# Reading a minibinder's interface with a lytic transglycosylase

The binder covers a surface of an alphaproteobacterial lytic transglycosylase where aromatic and methionine side chains on loops lie among charged residues. The binder has 92 residues and meets this surface mainly through two helices.

Target sequence: MKATVLAFGLSALALGACVPQTAQKPKQMPGPVLTIAEAKAQASEQRKDEMLRELATCESGGHGEADRPIYGFRGMFVGRFQFMPRTVMAYVQQRDGRSLSFQEAKELAHDYDQAKELAKYMIFEQGRINDWPACSRKLGLVQQVAEIKSTQ

Starting binder: DEEELEEIEELLKAIKELVEALKEAKKRRKRGGKENSKLRRWFERIERYYDFLMKSGDKDDPKVKKYIKKLRSAYSDLKDVYEEFEEEEEEE

Predicted starting complex, target first:
């Protein structure tokens, strides 16, 4: 009787079927349903992020380690995007209304995610492709930006 | 302020070094295109930094004004040397 209850419990729990089916069905929340517009915006952002990763790779001569500062040109250019700190200060002020110190601007430039979002703003909203003249020519960024904008 | 003066000093050093590198490259004509691309990228970085400092520098500080005058003169000399370098490269 106890062994039968355990056997029925295991079979009723459907240990084989329970592991794959019950864990997946009752506990899985449906993800958000994207509208067509939301799906297009997400795809567009992915393409921008891929382009910006290529730009950072070109500017940093590879992608150095994530937890190390990257400097170029006598330390005057900072991070994977090789920002001038004063450029960061100017565009963060324009984008967000925040006045960064020079040191805070250097710290932003070293943070890949923050630097990427600033470069995205500069390129796609402010047309500043020419802030990276060598890598933008090498990567064909003018054409890539035009293609990304045409799918929006 | 002190950060701006340090930036100007570093840019002056960078200008001097690029002028010397361009003169050396001219003497050695037909060095590899990779070295010439590095010199061009170097000039473009100096140009961007110079343009930004000229637009945004604190022109009321007497020390800054003196350094800005030095910087403008040094950049003019660099630009002359760089333009000769570019013209010769186009002929090649």
């Amino acid at each position: 009787m106890k062994a039968t209850v355990l056997a029925f419990g295991l079979s009723a729990l459907a240990l084989g079927a329970c592991v794959p089916q019950t864990a997946q069905k009752p506990k899985q929340m449906p993800g958000p349903v994207l509208t067509i517009a939301e799906a297009k915006a997400q795809a567009s952002e992915q393409r921008k992020d891929e382009m910006l990763r290529e730009l950072a790779t070109c500017e940093s001569g590879g992608h150095g380690e994530a937890d190390r500062p990257i400097y170029g040109f006598r330390g005057m250019f900072v991070g994977r995007f090789q920002f001038m700190p004063r450029t960061v200060m100017a565009y963060v002020q324009q984008r967000d209304g925040r006045s960064l110190s020079f040191q805070e601007a250097k710290e932003l430039a070293h943070d890949y995610d923050q630097a990427k979002e600033l470069a995205k703003y500069m390129i796609f909203e402010q047309g500043r492709i020419n802030d990276w003249p060598a890598c933008s020519r090498k990567l064909g960024l003018v054409q890539q930006v035009a293609e990304i904008k045409s799918t929006q | 302020d002190e950060e701006e003066l340090e930036e100007i000093e570093e840019l002056l050093k960078a200008i001097k070094e690029l002028v010397e590198a361009l003169k050396e490259a001219k003497k050695r004509r037909k060095r590899g295109g990779k070295e010439n691309s590095k010199l061009r990228r170097w000039f473009e970085r100096i140009e961007r930094y110079y343009d930004f400092l000229m637009k945004s520098g604190d022109k009321d500080d007497p020390k800054v004004k003196k350094y800005i005058k030095k910087l403008r003169s040094a950049y003019s000399d660099l630009k002359d040397v760089y333009e000769e370098f570019e013209e010769e490269e186009e002929e090649e």

All structures and binding outcomes here come from computation, not measurement. Each variant is built on and compared with the template, the best design so far. Edits always name binder residues.

## The charged contacts and the aromatic loop

Q: Is the p.Arg41Tyr + p.Arg45Lys variant predicted to bind worse than the template?

A: No, better, and it becomes the template. Both helix 2 arginines formed salt bridges with target Glu59. Tyr41 now hydrogen-bonds to it and still rests on target Ala134. Lys45 keeps its bridge and touches target Phe77, but gives up Phe73 and Gln82. One positive charge may suit Glu59 better than two, though neither edit is isolated.

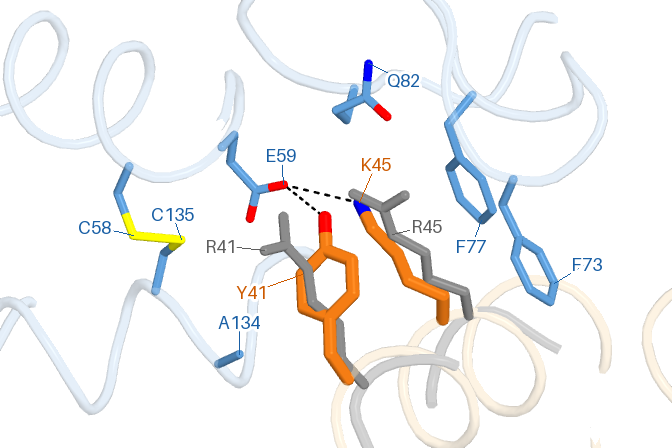
p.Arg41Tyr + p.Arg45Lys near Glu59, Phe77 and Ala134, with old side chains gray, new ones orange and target residues blue. The close-ups each come from a single predicted structure, whose polar contacts are dashed; the text counts only contacts that most of the models share.

Q: What is the expected affinity change for p.Glu17Asn + p.Lys45Phe?

A: A large decrease, with no reliable bound structure. Binder Glu17, on helix 1, paired with target Arg74, and Lys45 with target Glu59. Neutral replacements cannot form either salt bridge, a plausible cause.

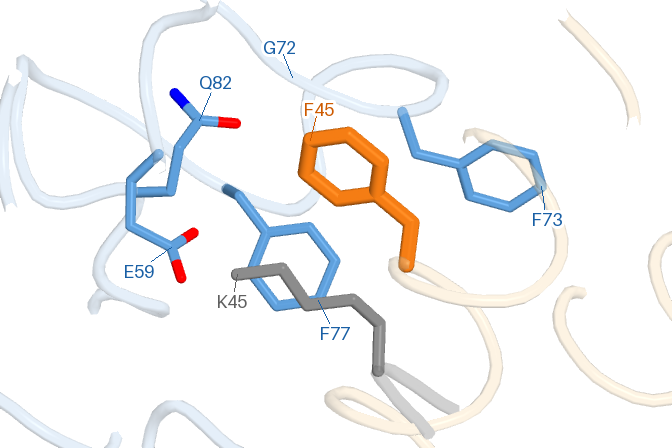
p.Lys45Phe near target Glu59, Phe73 and Phe77.

Q: Does p.Glu10Ala + p.Glu44Lys impair predicted binding?

A: Yes, severely, and the binder's placement becomes uncertain. On helix 1, Glu10 bridged to target Arg74 and touched Met76; on helix 2, Glu44 bridged to target Arg137. Alanine removes one charge, while lysine may be repelled by Arg137.

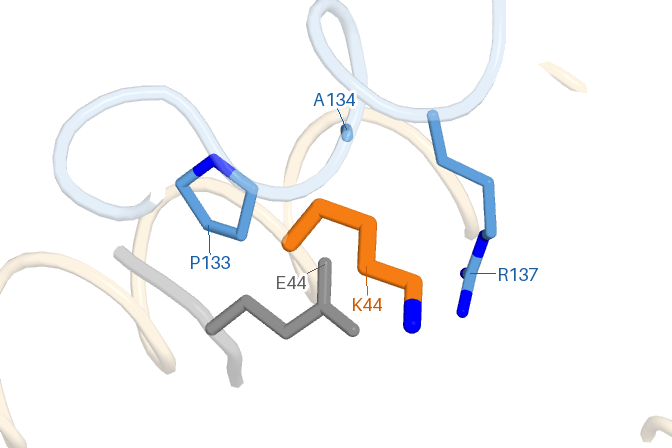
p.Glu44Lys near target Pro133 and Arg137.

Q: Say whether p.Glu3Gln + p.Ile46Met raises predicted binding.

A: It doesn't; it lowers it sharply, leaving no trustworthy pose. Binder Glu3, early in helix 1, lay against target Phe102, and Ile46, on helix 2, against target Phe73. These contacts don't explain why two mild edits cost so much.

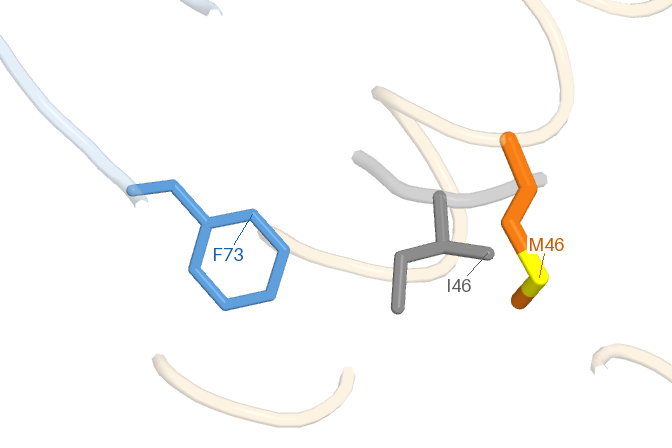
p.Ile46Met beside target Phe73, with the variant laid onto the template's pose.

## Along helix 2

Q: Is p.Glu44Thr + p.Tyr49Phe likely to gain or lose affinity?

A: Likely to lose it, and the pose is uncertain. Threonine cannot reproduce Glu44's salt bridge to target Arg137. Phenylalanine keeps the ring that met target Met76 and Met84 but drops the hydroxyl. Either edit could be responsible.

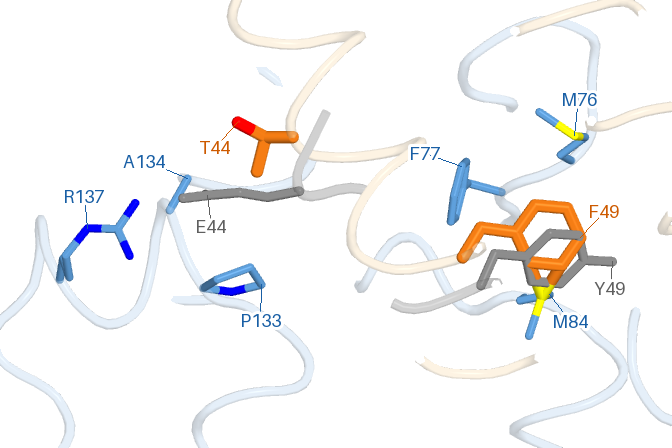
p.Glu44Thr + p.Tyr49Phe near target Met76, Met84 and Arg137.

Q: Does p.Glu17Asp + p.Glu44Ile hurt modelled binding?

A: Yes, it hurts, and no dependable complex emerges. Aspartate retains the charge that faced target Arg74, whereas isoleucine offers target Arg137 none, making position 44 the likelier cause.

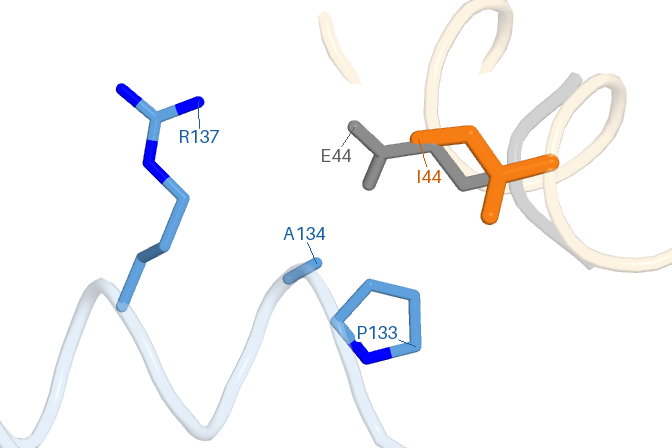
p.Glu44Ile near target Pro133 and Arg137.

Q: Is p.Ile46Met + p.Phe52Tyr predicted to bind worse than the template?

A: Yes, much worse, with no reliable placement. Ile46 touched target Phe73, while Phe52 nestled against target Met84, Arg86, Thr87 and Ala90. An added hydroxyl might fit poorly there, but its effect is not separated from the methionine's.

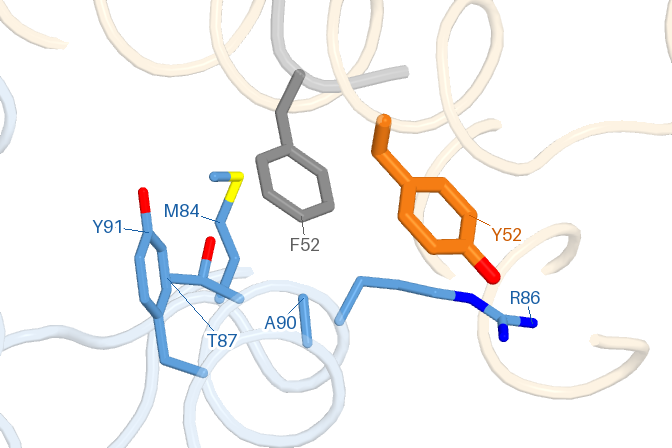
p.Phe52Tyr near target Met84, Arg86, Thr87 and Ala90, with the variant laid onto the template's pose.

Q: What affinity change is expected for p.Arg40Trp + p.Ile46Gln?

A: A large decrease, and the binding mode is unresolved. Tryptophan removes a positive charge near target Arg137 but adds bulk. Polar glutamine is probably a poorer partner than isoleucine for target Phe73.

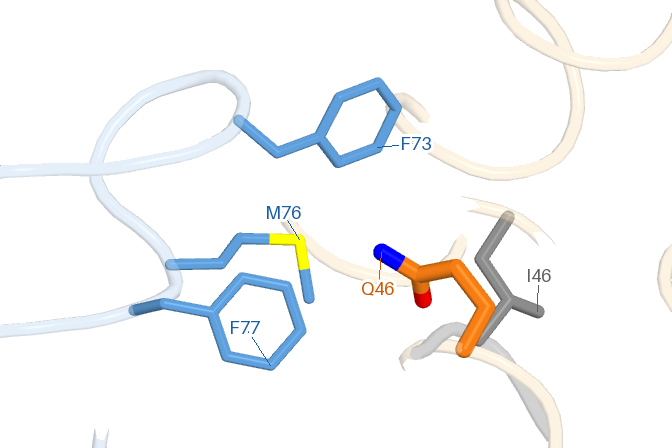
p.Ile46Gln near target Phe73, Met76 and Phe77.

Q: Does p.Asp1Ser + p.Glu44Asp impair predicted binding?

A: Yes, binding is impaired. At the binder's N-terminus, Ser1 loses the salt bridge to target Arg86. Asp44 leaves target Pro133 and Arg137, hydrogen-bonds to the Ala134 backbone and sits near the like-charged Glu59. Binder Arg48 gains a bridge to Glu59, apparently without compensating. Reach may matter as well as charge at position 44.

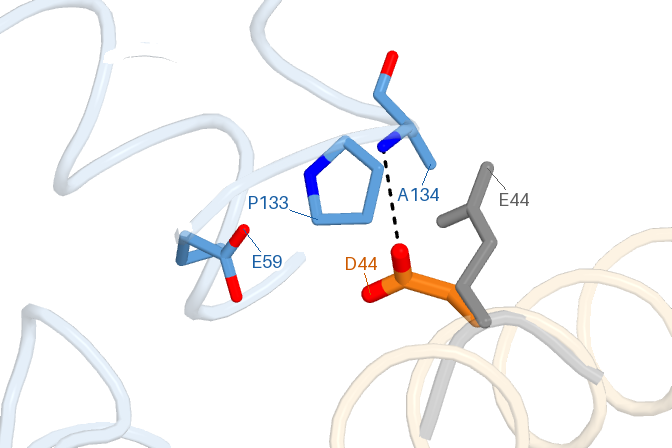
p.Glu44Asp near target Glu59, Pro133 and Ala134, with the old binder laid onto the new pose.

## Along helix 1

Q: Say whether p.Ala14Trp raises modelled binding.

A: It doesn't; it lowers it, and the pose becomes doubtful. Binder Ala14 sat against target Phe73, where there may be too little room for an indole ring.

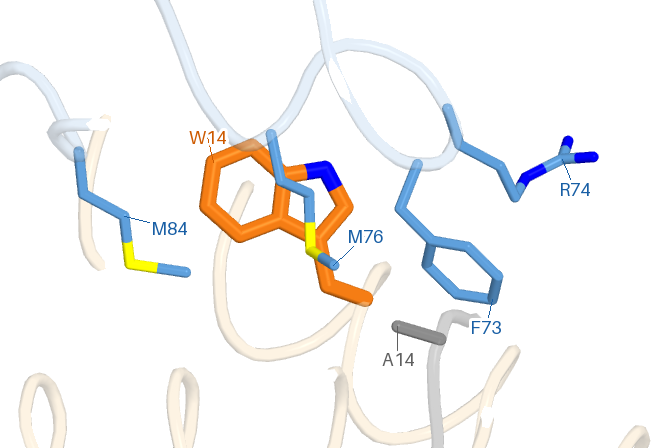
p.Ala14Trp near target Phe73, Arg74 and Met76.

Q: Assess whether p.Ala14Phe + p.Glu17Asp is likely to gain or lose affinity.

A: Likely to lose it, with no convincing bound structure. Aspartate shortens the acid facing target Arg74. Phenylalanine puts another large ring toward target Phe73, again suggesting crowding.

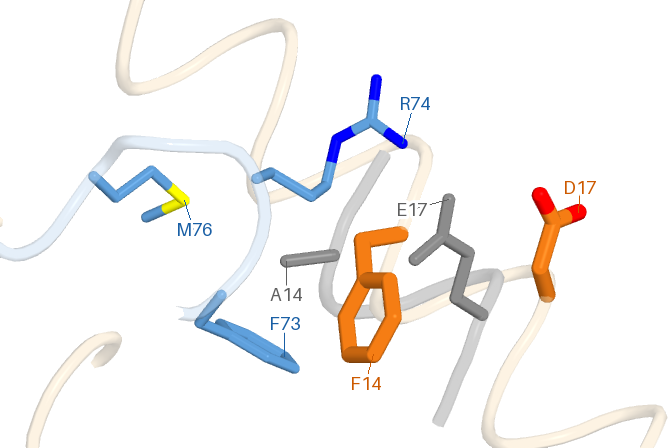
p.Ala14Phe + p.Glu17Asp near target Phe73, Arg74 and Met76, with the variant laid onto the template's pose.

Q: Does p.Glu4Leu + p.Leu11Ile hurt predicted binding?

A: No, it helps greatly, and this becomes the template. Glu4 only grazed target Arg86, whereas Leu4 packs against it, plausibly along its hydrocarbon stem. Ile11 meets target Met76 as leucine did. Elsewhere, binder Lys45 gains a hydrogen bond to the target's Gln82 backbone, while Tyr49 loses target Met76 and Phe52 loses Met84. Credit belongs to the pair.

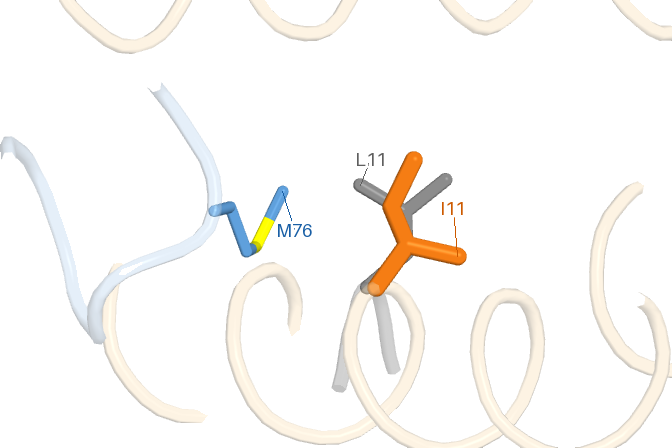
p.Leu11Ile beside target Met76.

Q: Is p.Glu3Gln predicted to bind worse than the template?

A: No, better, and the edit is carried forward. Both side chains lie against target Phe102, so the contacts don't explain the gain. A neutral amide may be easier to shield from water beside that ring.

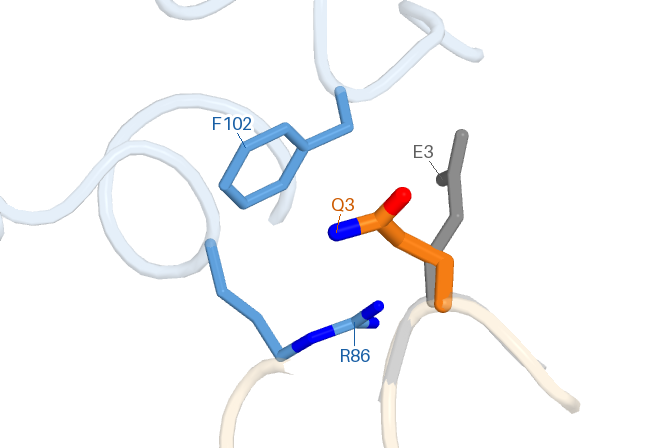
p.Glu3Gln near target Arg86 and Phe102.

## Around target Glu59, Phe73 and Arg74

Q: What is the expected affinity change for p.Tyr41Gln?

A: A large decrease. Binder Tyr41 both hydrogen-bonded to target Glu59 and packed against it; Gln41 keeps only the Ala134 contact. Helix 1 also loses some packing against target Arg74 and Met76. Tyrosine's ring and hydroxyl probably help seat the binder.

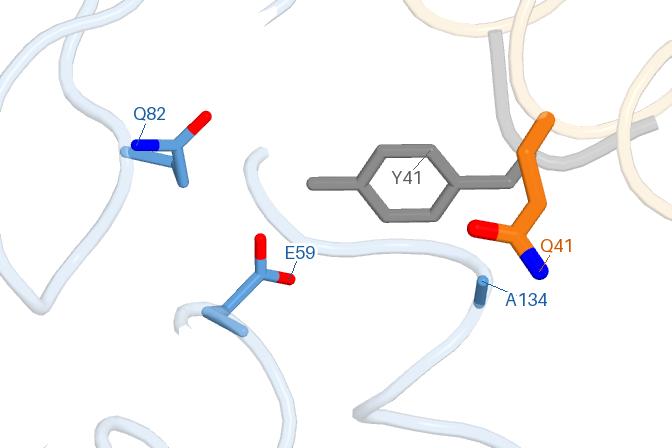
p.Tyr41Gln near target Glu59, Gln82 and Ala134.

Q: Does p.Ile46Met impair modelled binding?

A: No; binding is left about intact, and the template keeps isoleucine. Methionine preserves the hydrophobic contact with target Phe73. The earlier losses involving this edit may reflect its partner edits or the older template.

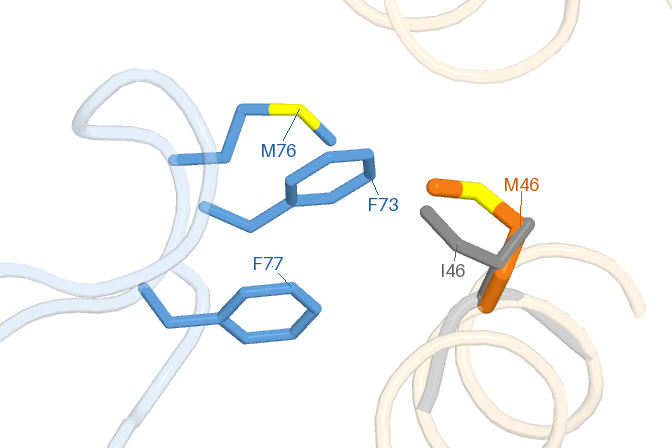
p.Ile46Met near target Phe73, Met76 and Phe77.

Q: Say whether p.Glu17Asp raises predicted binding.

A: It doesn't; binding is roughly flat, and Glu17 stays. Aspartate gives up packing against target Arg74 but keeps the salt bridge, suggesting that charge matters more than length here.

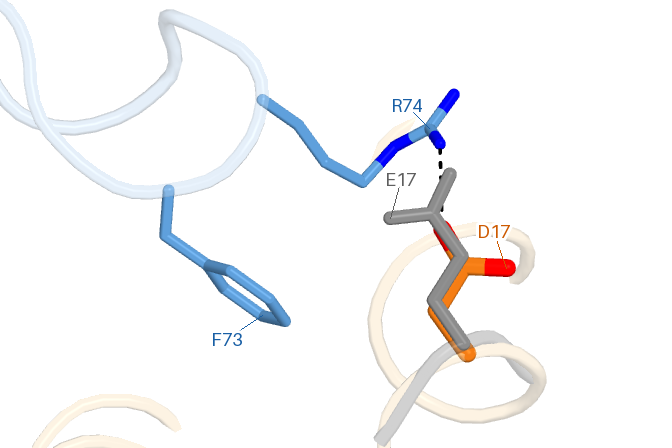
p.Glu17Asp near target Phe73 and Arg74.

Q: Is p.Ala14Trp + p.Gly33Lys likely to gain or lose affinity?

A: Likely to lose a great deal. Binder loop position 33 makes no lasting target contact either way. Trp14 touches target Phe73 and Met76 as alanine did, but binder Glu10 loses its bridge to target Arg74, and Lys13 its packing there. The ring may displace these neighbours.

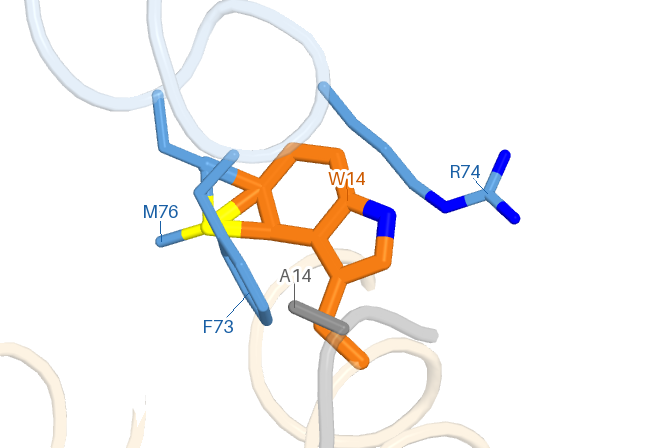
p.Ala14Trp near target Phe73, Arg74 and Met76.

## The whole interface

The best design carries p.Glu3Gln + p.Glu4Leu + p.Leu11Ile + p.Arg41Tyr + p.Arg45Lys. It is predicted to bind far better than the start, with a confidently modelled interface.

Final binder: DEQLLEEIEEILKAIKELVEALKEAKKRRKRGGKENSKLRYWFEKIERYYDFLMKSGDKDDPKVKKYIKKLRSAYSDLKDVYEEFEEEEEEE

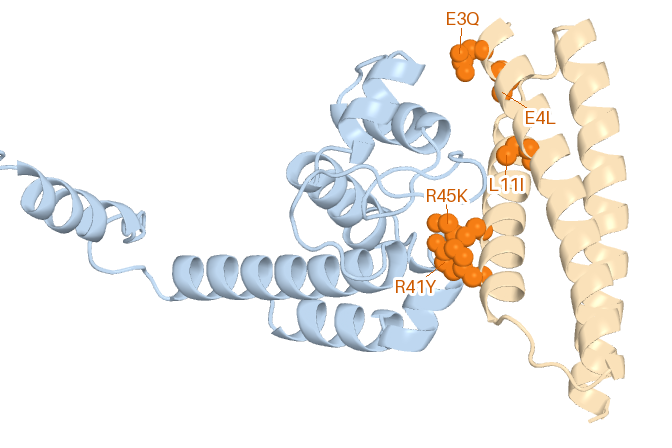
The final complex, with the target pale blue, the binder pale orange and side chains that differ from the start as orange spheres.

On binder helix 2, the predictions favor Tyr41 and a positive Lys45 at target Glu59, and a full-length Glu44 reaching target Arg137. Target Phe73 accepts isoleucine or methionine at 46. Tyr49 and Phe52 supply aromatic packing, though neither was edited alone.

On helix 1, they favor neutral Gln3 at target Phe102, Leu4 at target Arg86 together with Ile11, and a small residue at 14. Acids at 10 and 17 pair with target Arg74, and either length serves at 17.

They disfavor large rings at 14 and glutamine at 41. On the weaker evidence of paired edits, they also argue against replacing Glu44, removing the charges at 10, 17 or 45, and placing glutamine at 46 or tyrosine at 52.